# Nanobody mutations at the surface of PatD

The target was heterocyst frequency control protein PatD, from Cyanophyceae: MAKLSEEVLTIVLNLQRQLLKLIDEVTATEFVIFEQFGEVEGTIDYFRQLQNAQERADSYYQRLFTTLRQIYPSQPIAAHDRLELLDQFIGEAEATIDAVGATISEIRRDFNLS

The starting nanobody, numbered sequentially rather than by an antibody scheme, was: QVQLVESGGGLVQAGGSLRLSCAASERTPGINLMGWFRQAPGKEREFVAAIYWITGVTDYADSVKGRFTISRDNNKNTISLQMNSLKPEDTAVYYCAAAGAVDDKSDPSEWAHWGQGTQVTVSS

Backbone model:
Amino acid sequence: MAKLSEEVLTIVLNLQRQLLKLIDEVTATEFVIFEQFGEVEGTIDYFRQLQNAQERADSYYQRLFTTLRQIYPSQPIAAHDRLELLDQFIGEAEATIDAVGATISEIRRDFNLS
Amino acid sequence: QVQLVESGGGLVQAGGSLRLSCAASERTPGINLMGWFRQAPGKEREFVAAIYWITGVTDYADSVKGRFTISRDNNKNTISLQMNSLKPEDTAVYYCAAAGAVDDKSDPSEWAHWGQGTQVTVSS
Repeated sequence: MAKLSEEVLTIVLNLQRQLLKLIDEVTATEFVIFEQFGEVEGTIDYFRQLQNAQERADSYYQRLFTTLRQIYPSQPIAAHDRLELLDQFIGEAEATIDAVGATISEIRRDFNLS
Repeated sequence: QVQLVESGGGLVQAGGSLRLSCAASERTPGINLMGWFRQAPGKEREFVAAIYWITGVTDYADSVKGRFTISRDNNKNTISLQMNSLKPEDTAVYYCAAAGAVDDKSDPSEWAHWGQGTQVTVSS
């Protein structure tokens, strides 16, 4: 028996793809700002925001990864508490993607990046 | 903000059935747990059932296990509660609720959004 429907597995893998794209965007934004302005009083708060965003995105990538690995070895079915946790992490990852995306957009606008 | 609207309450004889529905105005990221509480006159709200929106995992209060079934329709942002083998002690106002991260599903204070309630009355 499948541990998760194909629909749910696809949702999780797509979220992981989005989180990786956000990490790429965060670090690319950090790189461009550092190249143009360096680490000074005017940019240090932006670097802190970008680092926090990266850590949040990475954390939920890891939580989704770990929870999937705990679900699939369990026989004959997935543990109830693991499925509850997965659903919670899916919801939190979706919220994190929105928040990190907004942070990136705001910072890029402040520096007139695309 | 999300608004929850219950429907389907009414009067039914003991042993009968009712189906409650709850429509959410929108799906909010991070709010993946929905469920039902009930409150009889002079009593505190008590947990009835919950469902996780994505995985479909359910949980039930011991007093309703085997008689009530919670389900979801992701296309319509609704959950339903099928109540079978109803007893007079099931008489209460039934509330739809929604939450994100929850340590104790039976604790009403951990649920962020609430409907207006719908009356269920079971006559003997």

Every structure and every effect on binding described here was computed, not measured.

## CDR1 and CDR2 around target D87 and E94

The first candidate made N32→D in CDR1 of the starting nanobody, which served as the template, the best design so far. Binder N32 had hydrogen-bonded to the backbone and side chain of target D87. The mutation was strongly disfavored by the calculation. No reliable complex emerged, but aspartate lacks asparagine's side-chain hydrogen-bond donor, and its negative charge probably repelled D87.

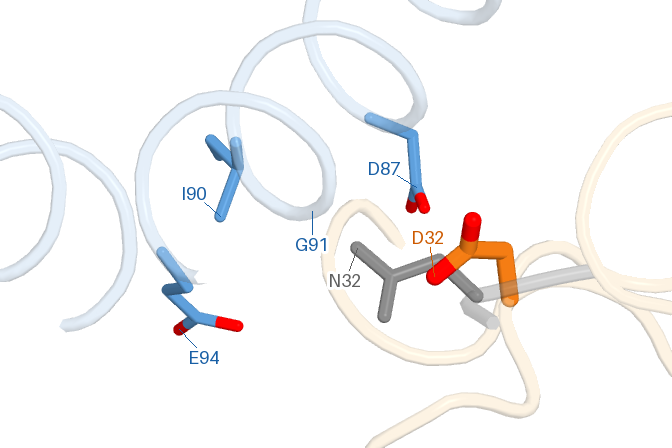
N32→D near target D87 and G91, with the old side chain gray, the new one orange and target residues blue. Here and below, any dashes link polar atoms that lie close in one sampled model; the description keeps to bonds found in a majority of the models.

In CDR2, T55→V replaced a threonine that lay against target D87 and hydrogen-bonded to it through both backbone and hydroxyl. Predicted affinity was essentially unchanged, and the template stayed. Valine kept the backbone bond and reached target L83 and L86, while binder P29 and I54 lost some packing. The new nonpolar contact may have offset these losses and the missing hydroxyl.

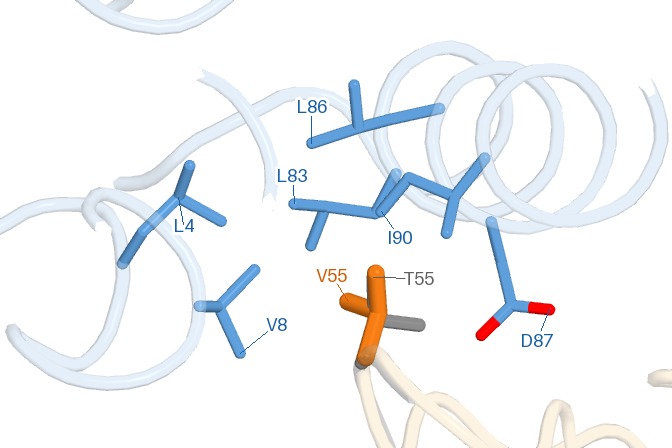
T55→V among target L83, L86 and D87.

R27→H altered the CDR1 arginine that formed a salt bridge with target E94. This candidate came out level in the prediction and was not kept. Histidine hydrogen-bonded to the same glutamate, suggesting that a polar partner could serve about as well as a charged one.

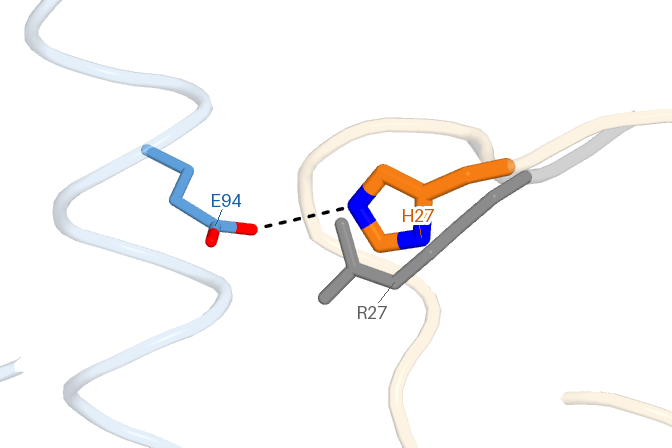
R27→H beside target E94.

T55→V/V57→N paired the valine next to target D87 with a change to binder V57, which had rested on target H80 and L83. The pair came out behind in the prediction and gave no trustworthy binding geometry. Since T55→V alone had been neutral, the likelier cause was the polar asparagine facing a leucine, although the two mutations could have interacted.

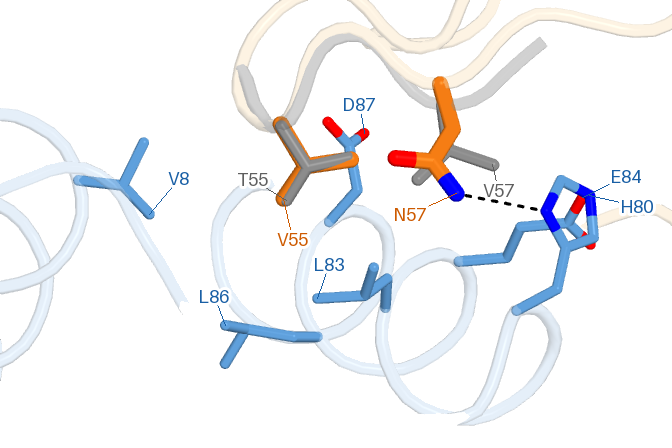
T55→V/V57→N near target H80, L83 and D87.

T55→L put a longer nonpolar side chain in place of the threonine bonded to target D87. The calculation showed no real preference, so threonine remained. Leucine preserved the backbone bond and touched target V8, L83 and D87, while binder I54 lost contact with V8. Packing again seemed to compensate for the hydroxyl.

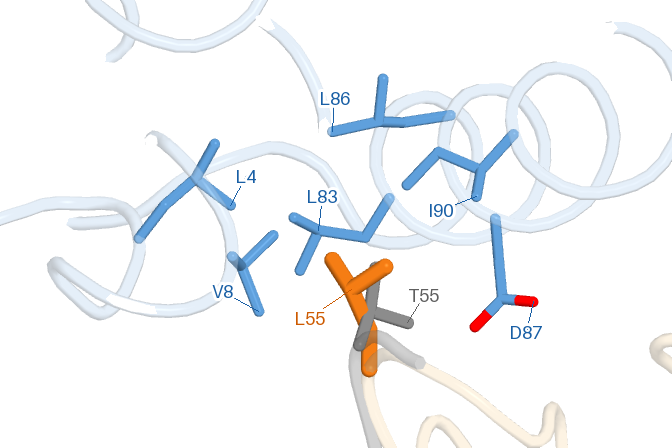
L55 replacing T55 among target V8, L83 and D87.

V57→I slightly enlarged the binder side chain lying on target H80 and L83. Predicted affinity held steady, and valine was retained. Isoleucine met the same residues, so its extra carbon apparently found nothing useful to cover.

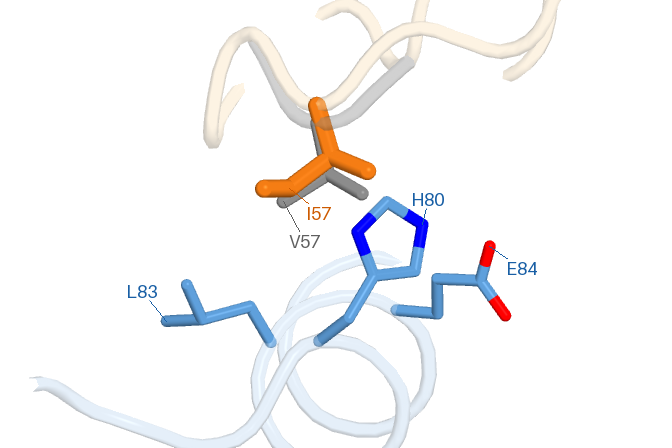
V57→I beside target H80 and L83.

## The loops around target Q88, I90 and A95

P29→V/A101→I changed a CDR1 proline that sat against target E94 and A95, and a CDR3 alanine that touched target Q88. Predicted affinity was lower, and the pair was dropped. The nanobody could not be placed with confidence. Crowding at Q88 or a loop loosened by losing proline could have contributed, but neither mutation was tested alone.

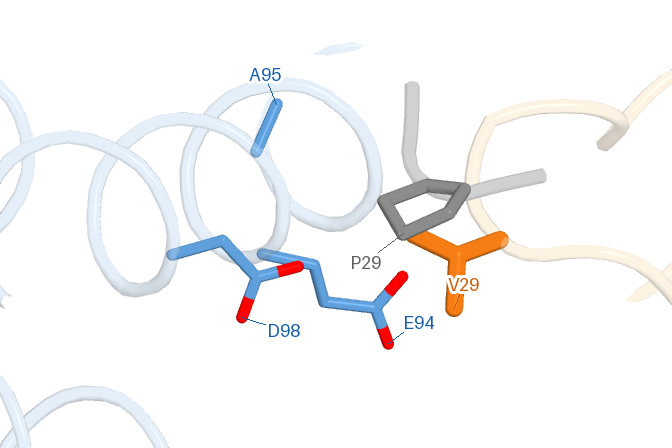
The P29→V mutation near target E94, A95 and D98.

Y52→R/I54→Y changed two CDR2 residues: Y52 had contacted target E84 and D87, and I54 had nestled against target V8, D87 and I90. This candidate came out ahead in the prediction and became the template.

Binder R52 formed salt bridges with target E84 and D87 and reached Q88. Binder Y54 kept a backbone bond to target D87, packed against it, I11 and I90, and hydrogen-bonded to E94. Binder T55 also gained contact with target L83. Charge pairing and tyrosine's longer reach were both plausible contributors, and the credit could not be divided.

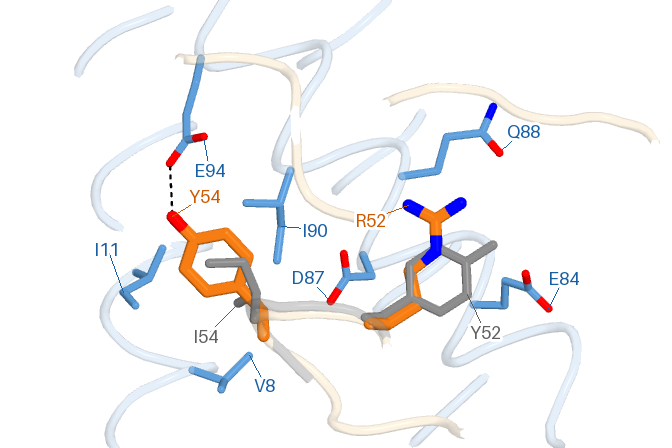
Y52→R/I54→Y with target I11, E84, D87, I90 and E94.

R52→W then replaced the arginine bridging target E84 and D87. Tryptophan was favored by the calculation and carried forward. It covered target E84, D87 and Q88 and hydrogen-bonded to E84, although bonds from binder T55 to target L83 and from binder T58 to target H80 disappeared. Even this acidic patch did not require a positive partner here: a broad ring with a hydrogen-bond donor apparently suited it better.

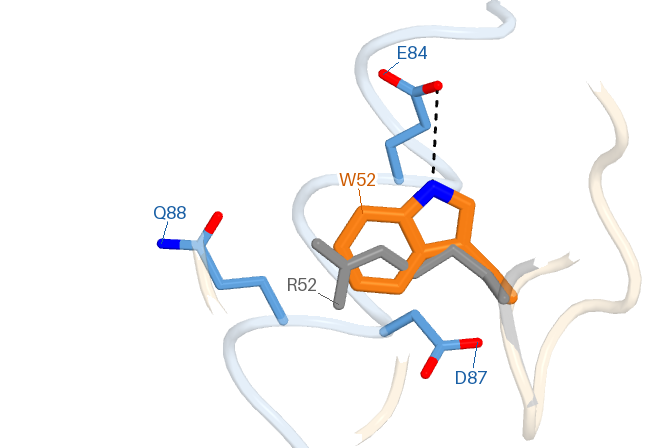
R52→W against target E84, D87 and Q88.

Next door, W53→R changed a binder residue that only grazed target D87. The prediction hardly moved, and the template was unchanged. Arginine made equally little contact, which probably explains why its charge brought no benefit.

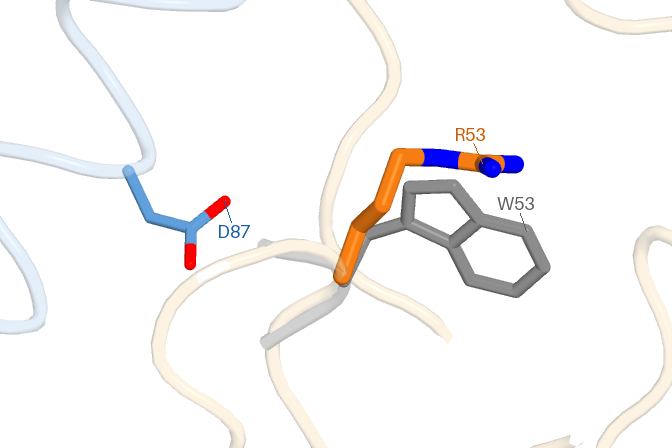
W53→R near target D87.

## From target H80 and E84 across to E94

Y54→I/V57→A removed the tyrosine touching target I11, D87, I90 and E94 and shortened the valine on target H80 and L83. The combination fell behind the template in the prediction. Binder I54 resumed its original contacts, with no bond to target E94, and binder A57 scarcely reached the surface. Lost packing at position 57 was a plausible cause, but the reversal at 54 may also have mattered.

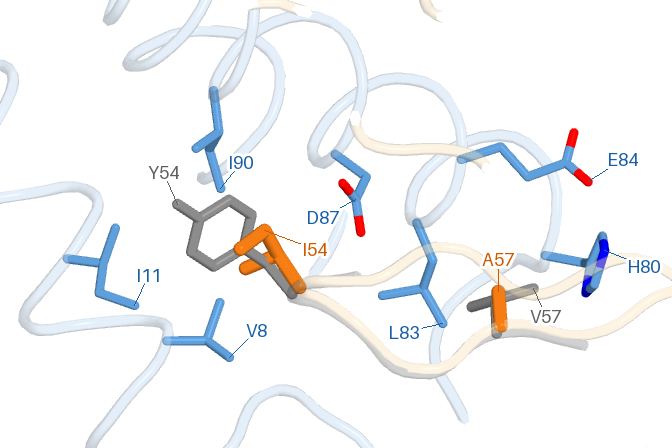
Y54→I/V57→A with target V8, I11, H80, L83 and I90.

D59→N neutralized a binder aspartate that hydrogen-bonded to target H80 but sat near the like charge of target E84. The calculation rated the candidate about equal to the template, and it was set aside. Asparagine bonded to E84 instead, binder V57 gained contact with that glutamate, and the backbone of binder T58 bonded to target H80. These attractive-looking contacts did not explain the lack of a gain.

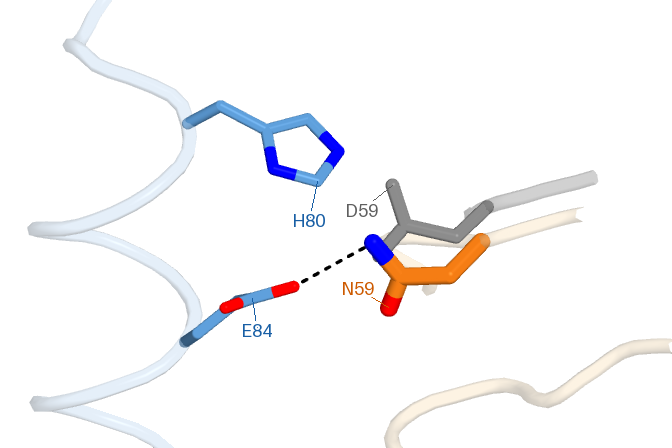
D59→N beside target H80 and E84.

T28→V/P29→V/W53→R/D59→N changed CDR1 and CDR2 together. Binder T28 had no consistent partner, P29 lay on target E94 and A95, W53 brushed target D87, and D59 bonded to target H80 near E84. Predicted affinity was higher, and all four mutations entered the template.

Binder V28, V29 and R53 behaved much like their predecessors, while N59 bonded to target E84 and V57 leaned on it. A backbone bond between binder G30 and target G91 was lost. Because W53→R and D59→N had each been neutral alone, the gain may have come from the CDR1 changes or from the combination; the contacts did not settle it.

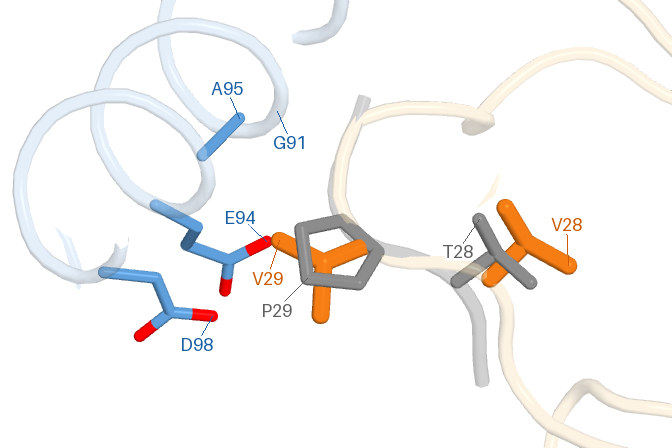
The T28→V/P29→V mutations near target G91, E94 and A95.

## CDR2 along target D87 and E84

T55→Y introduced an aromatic ring where threonine touched target L83 and hydrogen-bonded to D87. The candidate came out far behind in the prediction, with no dependable model of the complex. Valine and leucine had been tolerated in the starting template, so tyrosine's bulk was a likelier problem than the loss of threonine's hydroxyl.

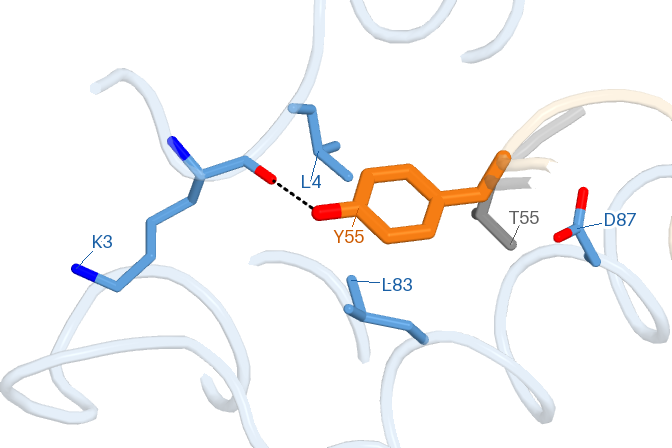
T55→Y among target K3, L4, L83 and D87.

Y54→T shrank the binder residue that spanned target I11, D87, I90 and E94. The calculation favored it, making this candidate the template. Threonine gave up target I11 and E94, packed against V8 and I90, and added a side-chain hydrogen bond to D87 alongside the backbone one. Binder W52 regained its bond to target E84, while binder T55 lost contact with target L83. Threonine's methyl and hydroxyl may have matched this mixed nonpolar and acidic spot better than a large ring did.

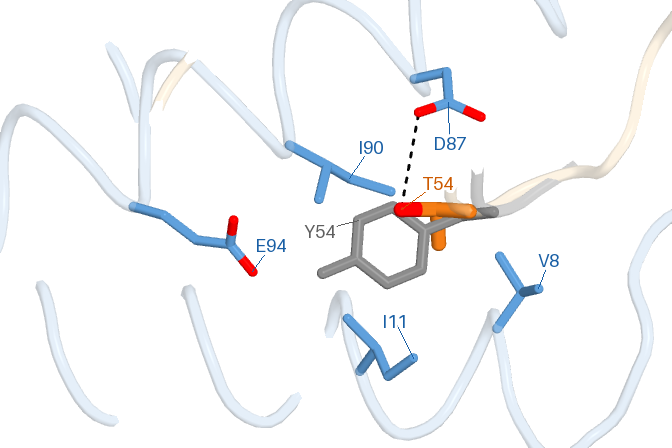
Y54→T with target V8, I11, D87, I90 and E94.

N59→K placed a positive charge where asparagine hydrogen-bonded to target E84. Predicted affinity was much lower, so asparagine stayed. Lysine made no lasting contact with the target, and hydrogen bonds from binder W52 to target E84 and from the binder T54 side chain to target D87 vanished. The longer side chain may have fitted poorly and unsettled CDR2, despite the opposite charge nearby.

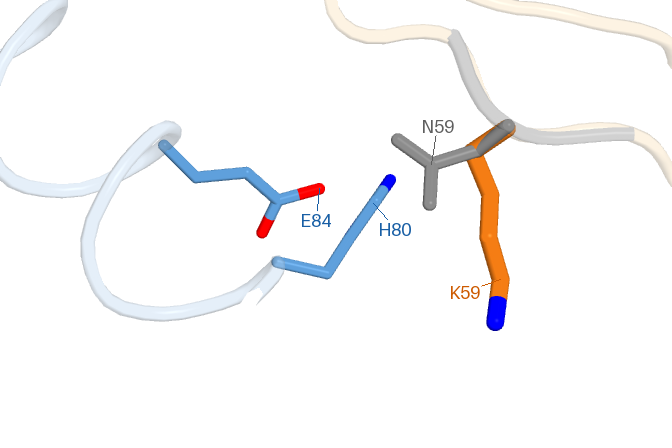
N59→K near target H80 and E84.

## The whole interface

The best design overall carried T28→V/P29→V/Y52→W/W53→R/I54→T/D59→N. It came out far ahead of the starting nanobody in the prediction, with a confidently modelled interface.

Its sequence was: QVQLVESGGGLVQAGGSLRLSCAASERVVGINLMGWFRQAPGKEREFVAAIWRTTGVTNYADSVKGRFTISRDNNKNTISLQMNSLKPEDTAVYYCAAAGAVDDKSDPSEWAHWGQGTQVTVSS

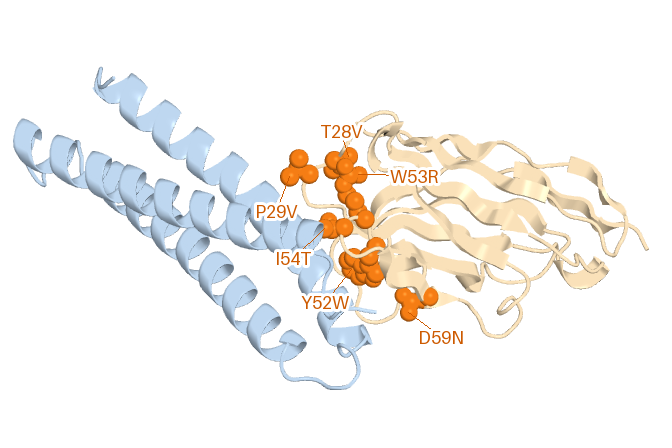
The final complex, with PatD pale blue, the nanobody pale orange and side chains that differ from the start as orange spheres.

The predictions favored a binder that surrounded target D87 with neutral hydrogen-bond donors, supplied by N32, T54 and T55, although valine or leucine also served at 55. Around target E84, they favored a broad aromatic donor at binder position 52 and accepted a short polar residue at 59, while binder K105, never varied, supplied a salt bridge. Valine or isoleucine at binder position 57 covered target H80 and L83. Near target E94, arginine or histidine at binder position 27 provided a polar partner, with binder V29 packing alongside.

The calculation argued against an acid at binder position 32, a bulky ring at 55 and lysine at 59. Less certainly, since the evidence came from paired mutations, it disfavored a polar or very small residue at 57 and a larger one at 101. On this acidic surface, the predictions rewarded fit and well-placed hydrogen bonds more consistently than added positive charge.